The target is a DUF1508 domain-containing protein from Flavobacteriaceae, and the sequence shown may be just one domain of it. The site addressed by this 123-residue nanobody comprised a helical surface, a neighbouring loop and the C-terminal tail.

Target sequence: MIKYFTDKSGNHAFKLESTNGNTLLESIPYTNKNDLEQVAATLNILVTKPLLFERKTNYKGEFLFMLKDDQGKVVGNSILYTSEAGMENGIKNLRNIVAPNTTSKP

Starting nanobody: EVQLVESGGGVVQPGGSLRLSCAASGFTIRGYSLYWYRQAAGIERELIASIGDRGYTLYVDSVKGRFTISRDNSENTMYLQMNSLRAEDTGLYYCTADRFPGSGRYSGYEEYWGQGTLVTVSS

In the starting model, CDR3 lay against target T42, I45 and L46, while CDR1 and CDR2 met the target loop from D70 to G72. Framework and CDR residues shared the contacts with target K49 and L51, and with K105 and P106 in the tail. All structures and outcomes were computed, without experimental confirmation. Each variant was built on the best design so far, the baseline, and every mutation was in the binder.

## Variant 1: S33Y+Y56R

Relative to the starting baseline, S33Y+Y56R made the predicted interaction far weaker. S33 had hydrogen-bonded to target D70, and Y56 had rested against target Q71 and G72. The variant could not be placed reliably. Crowding at position 33 is plausible, but the two mutations could not be separated.

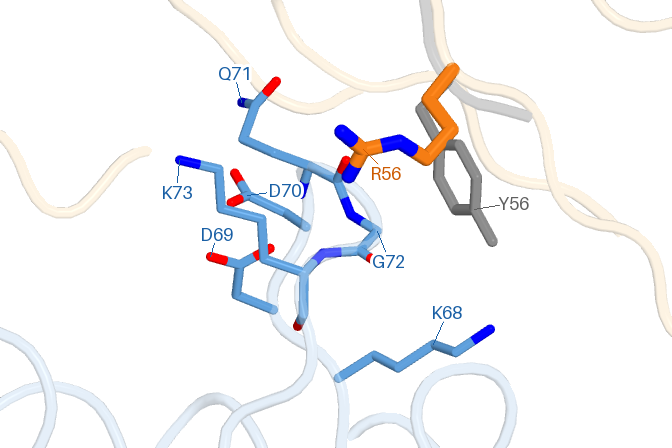
Y56R laid onto the earlier pose near target D70, Q71 and G72, with the old side chain gray, the new one orange and target residues blue. Here and below, any dashes link polar atoms that lie close in one sampled model; the text goes by what most predictions agree on, which may be fewer bonds.

## Variant 2: Y109W

In the Y109W variant, modelled binding was far weaker than in the baseline. Y109 in CDR3 had leaned on target I45, and with tryptophan there was no dependable pose. The larger ring may have fitted poorly against that helix.

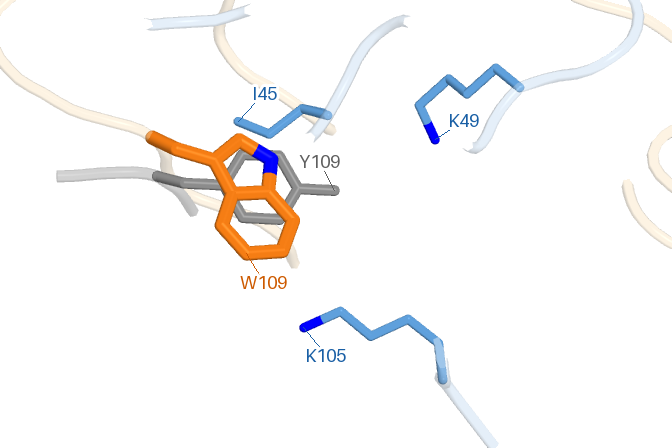
Y109W with target I45, K49 and K105.

## Variant 3: S33N

For this binder, S33N hindered predicted binding. The CDR1 serine had sat against target D70 and hydrogen-bonded to it. Asparagine can also donate a hydrogen bond, so size or geometry may have been the difficulty, though its placement was too uncertain to tell.

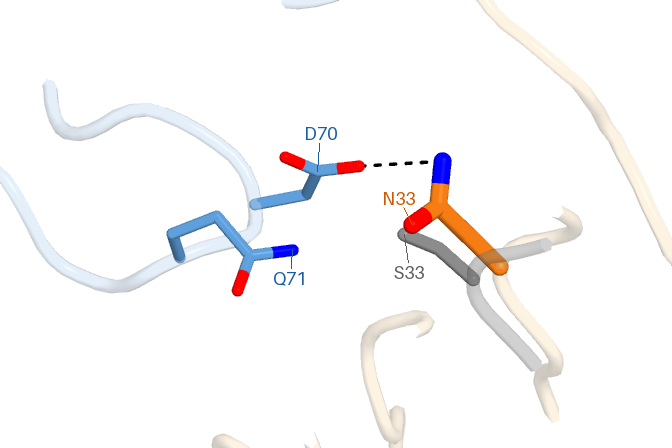
S33N with target D70 and Q71.

## Variant 4: Y56N+E111Q

Y56N+E111Q was predicted to render the nanobody a stronger binder, and it became the baseline. N56 kept the contact with target Q71 but lost G72. In CDR3, E111 had formed a salt bridge with target K105, whereas Q111 only grazed target K49 and P106. Binder W113 also lost its contact with that tail lysine. These losses did not explain the gain.

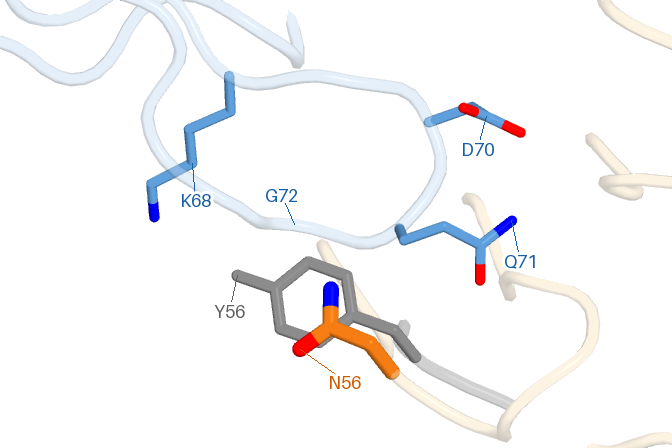
Y56N with target K68, D70, Q71 and G72.

## Variant 5: D98R+P101E

Under D98R+P101E, computed binding was far worse. In CDR3, D98 had formed a salt bridge with target K49, while P101 had only brushed target T42. No trustworthy pose emerged. Facing a lysine with arginine is the likelier culprit, although neither mutation was tested alone.

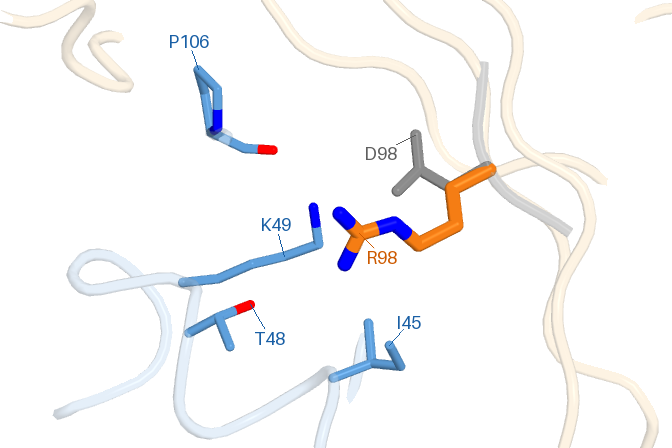
D98R laid onto the earlier pose, with target I45, T48, K49 and P106.

## Variant 6: L58Q

Relative to the baseline, L58Q made the modelled interaction much weaker. L58 in CDR2 had made a hydrophobic contact with target L51. The variant's position was uncertain, but a polar amide would presumably cover that leucine less well.

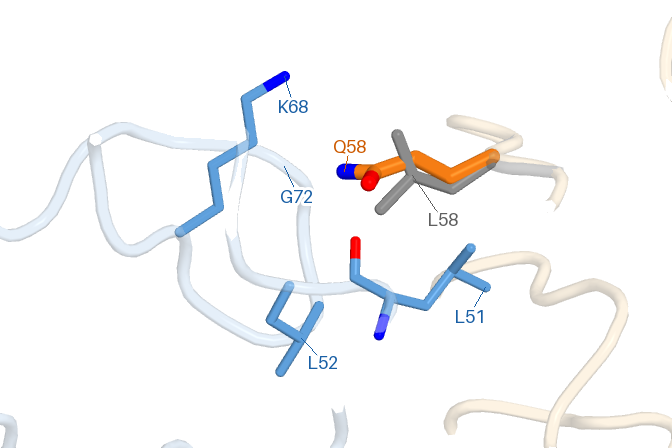
L58Q laid onto the earlier pose, with target L51, L52, K68 and G72.

## Variant 7: N56T+D98E

In the N56T+D98E variant, the predicted association was weaker than in the baseline. T56 stayed against target Q71 and added a hydrogen bond to its backbone, and E98 preserved the salt bridge to target K49. The contacts did not account for the decline, though the longer acid may have held that bridge less comfortably.

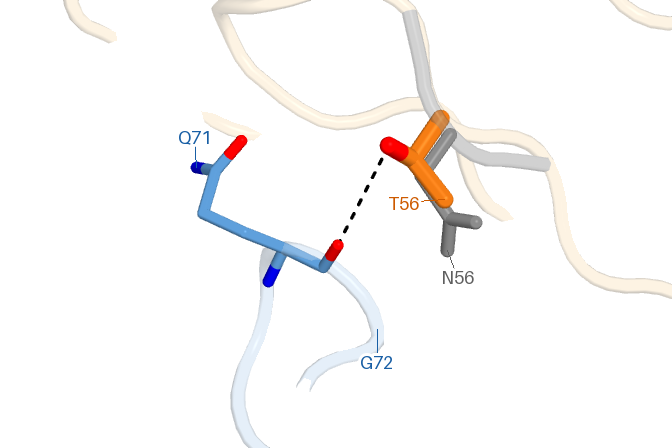
N56T with target Q71 and G72.

## Variant 8: L58F

L58F severely hindered predicted binding. Leucine had nestled against target L51, whereas phenylalanine left the complex without a well-defined arrangement. Hydrophobicity alone was apparently insufficient here, and side-chain shape probably mattered too.

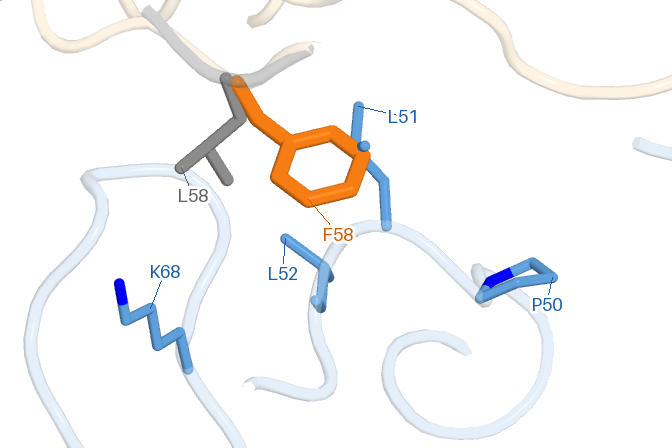
L58F laid onto the earlier pose, with target P50, L51, L52 and K68.

## Variant 9: Y35Q+S50M

Y35Q+S50M was predicted to render the nanobody a weaker binder. Y35 in CDR1 had lain against target K49, which Q35 scarcely reached. In CDR2, S50 had only skimmed target L51, while M50 contacted target K49, L51 and L52. The backbone of binder R54 also gained a hydrogen bond to target Q71. Losing the ring may have outweighed these additions, or the methionine may itself have been a poor fit.

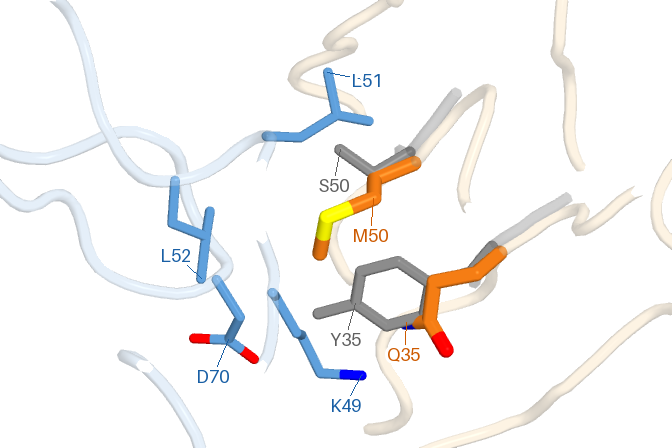
Y35Q+S50M with target K49, L51, L52 and D70.

## Variant 10: Q111E

Under Q111E, modelled binding was far worse. Q111 had made only glancing contact with target K49 and P106, yet restoring glutamate left no reliable pose. This reversion isolated one mutation from variant 4 and showed that glutamine was preferred, at least alongside N56. The charge may have been unfavorable despite its original salt bridge, but the contacts did not reveal why.

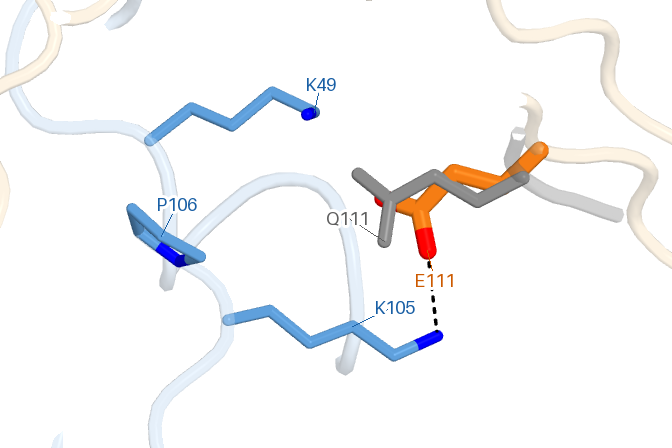
Q111E with target K49, K105 and P106.

## Variant 11: S33K+D53Y

Compared with the baseline, S33K+D53Y made the computed interaction far weaker. S33 had hydrogen-bonded to target D70, and D53 in CDR2 to target Q71 through both backbone and side chain. Lysine might seem a natural partner for target D70, but no convincing complex formed. Either larger side chain could have crowded the loop.

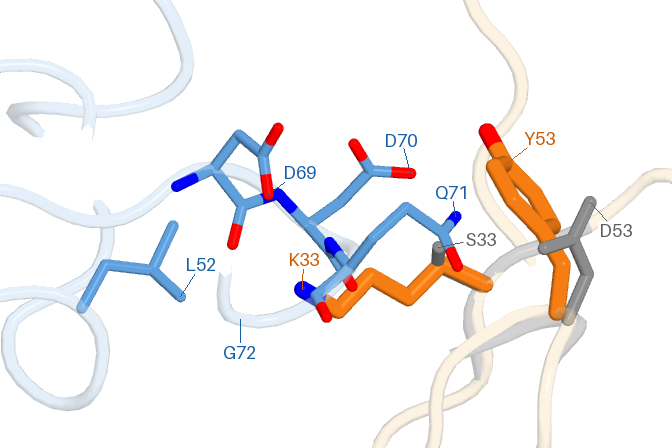
S33K+D53Y laid onto the earlier pose, with target L52 and D69 through G72.

## Variant 12: Y109I

In the Y109I variant, predicted binding was much weaker than in the baseline. Tyrosine had covered target I45, and the isoleucine variant could not be positioned with confidence. A short, branched side chain may have lacked the reach or flat face of the ring.

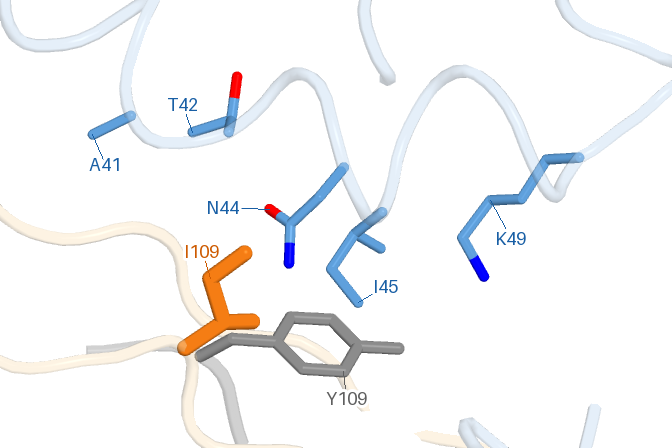
Y109I with target A41, T42, N44, I45 and K49.

## Variant 13: D53S+N56Y

For this binder, D53S+N56Y helped predicted binding, and the pair joined Q111 in the new baseline. S53 kept a side-chain hydrogen bond to target Q71, though the one from its backbone was lost. The restored Y56 extended its contact from target Q71 to G72 and hydrogen-bonded to target K68, while binder F100 gained contact with target K49. The tyrosine's reach may have helped, as may removing an acid near target D70, but neither was isolated.

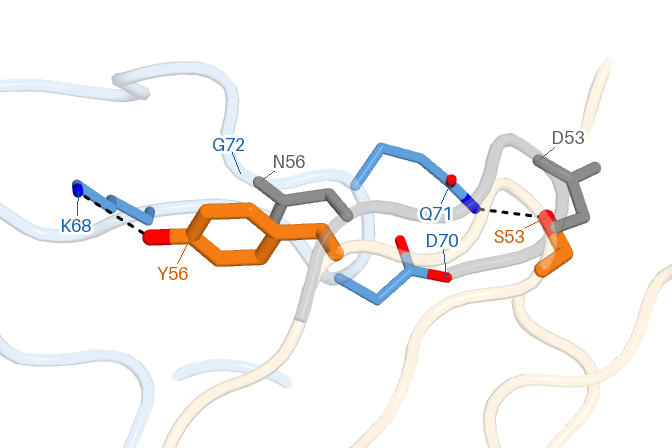
D53S+N56Y with target K68, D70, Q71 and G72.

## Variant 14: L58K+D98E

L58K+D98E was predicted to render the nanobody a far weaker binder. L58 had met target L51 and D98 had paired with target K49, but the variant gave no pose firm enough to interpret. A charge beside the target leucine was plausibly costly, and the longer acid may have contributed.

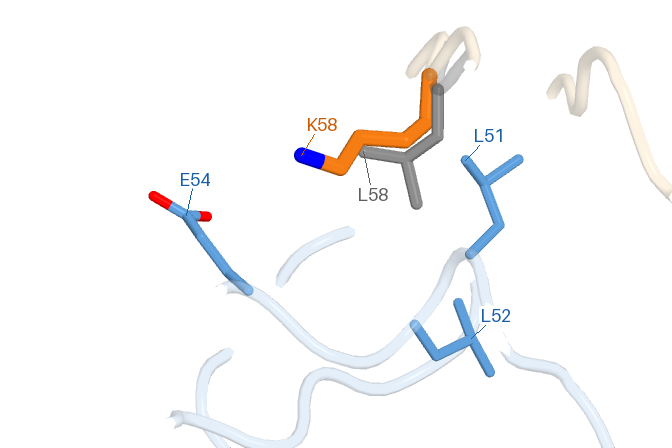
L58K with target L51, L52 and E54.

## Variant 15: Y35D+Y56H

Under Y35D+Y56H, computed binding was far worse. Y35 had supported target K49, and Y56 had spanned target K68, Q71 and G72. The new arrangement was unresolved. Both replacements were smaller than tyrosine, so lost packing at either position could have been responsible.

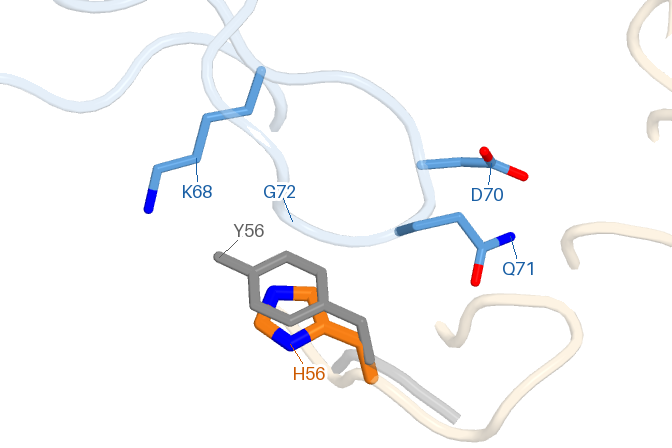
Y56H with target K68, D70, Q71 and G72.

## Variant 16: F100M

Relative to the baseline, F100M made the predicted interaction stronger, and it was carried forward. In CDR3, F100 had contacted target I45, L46, K49 and D70. M100 kept target I45 and D70, gave up L46 and K49, and reached T42, against which binder P101 no longer packed. A flexible hydrophobic chain may have followed this surface better than a rigid ring.

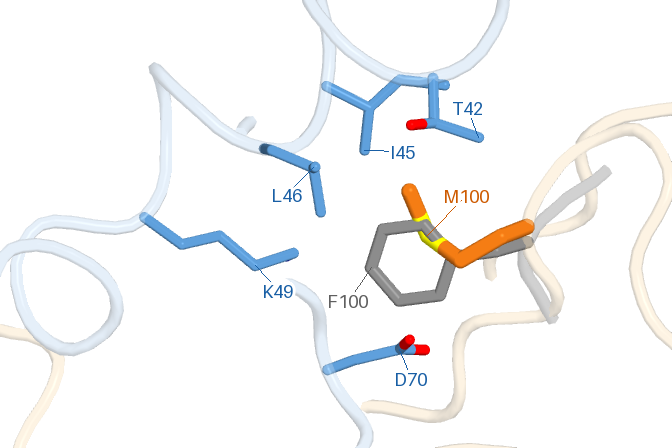
F100M with target T42, I45, L46, K49 and D70.

## Variant 17: Y35D

In the Y35D variant, the modelled association was far weaker than in the baseline. The ring that had lain along target K49 was gone, and no credible pose remained, even with Y56 intact. Aspartate offered a complementary charge, but this position seemed to need a broad surface against the lysine's aliphatic stem.

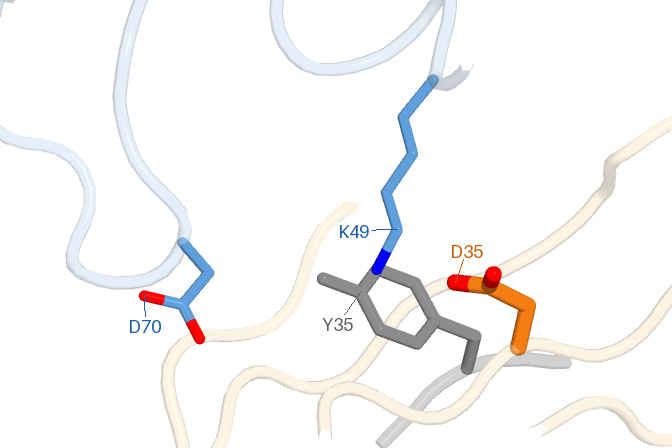
Y35D with target K49 and D70.

## Variant 18: G102T+Y109L

G102T+Y109L greatly hindered predicted binding. In CDR3, T102 hardly touched target Q38, like the glycine before it, and L109 retained the contact with target I45. Elsewhere, the backbone of binder S53 gained a hydrogen bond to target D70, and binder R54 exchanged its backbone hydrogen bond to target Q71 for packing. These shifts did not explain so large a drop. It matched the other replacements of Y109, although G102T may have shared the blame.

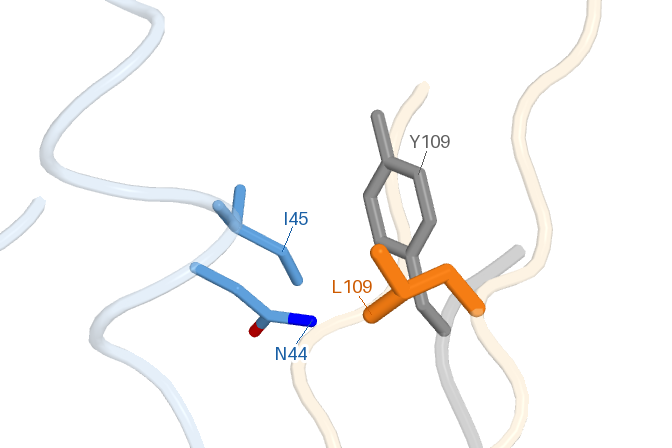
Y109L with target N44 and I45, the old binder laid onto the new pose.

## Variant 19: L58K+D98E

On the baseline now carrying M100, L58K+D98E was again predicted to render the nanobody a far weaker binder. This time K58 could be seen against target L51, and E98 kept the salt bridge to target K49. Binder Y37 gained a hydrogen bond to that target lysine, while Y56 lost its bond to target K68. That loss, or a charge on a hydrophobic patch, may have mattered, but the mutations remained confounded.

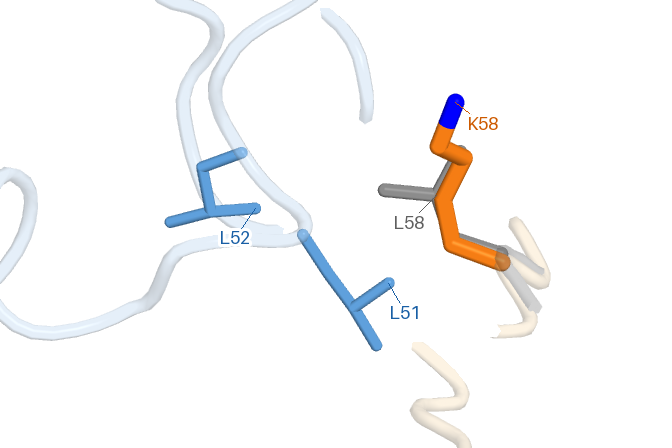
L58K with target L51 and L52.

## The resulting design

The best design was variant 16, which differed from the start by D53S+F100M+E111Q. Its predicted binding was far better than that of the starting nanobody, and its interface was modelled with moderate confidence.

Final nanobody: EVQLVESGGGVVQPGGSLRLSCAASGFTIRGYSLYWYRQAAGIERELIASIGSRGYTLYVDSVKGRFTISRDNSENTMYLQMNSLRAEDTGLYYCTADRMPGSGRYSGYEQYWGQGTLVTVSS

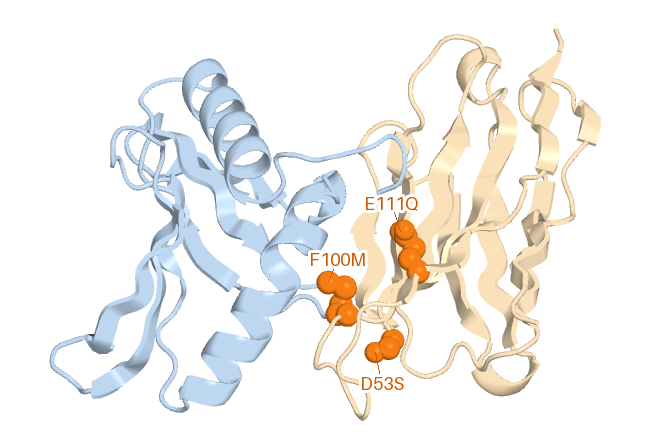
The whole final complex, with the target pale blue, the binder pale orange and the side chains changed by D53S+F100M+E111Q as orange spheres.

## What this target wants from a binder

On the helical surface, the predictions favored flexible, hydrophobic M100 against target T42 and I45, Y109 over target I45, and L58 against target L51, flanked by framework L47 and V60. Target K49 was best served by the ring of binder Y35 together with the short acid of D98.

At the target loop, they favored small hydrogen-bonding side chains, with S33 facing target D70 and S53 facing target Q71, while Y56 reached across target K68, Q71 and G72. The support for S53 and Y56 came only from paired mutations. Near the tail, neutral Q111 was preferred to glutamate, and framework Y37 and W113 rested on target P106.

The predictions argued against larger residues at binder position 33, polar, charged or aromatic replacements for L58, and giving up tyrosine at 35 or 109. Every variant that altered D98 also fared worse, though always alongside another mutation. Overall, they seemed to reward side chains of fitting size and shape more than added contacts or simple charge matching.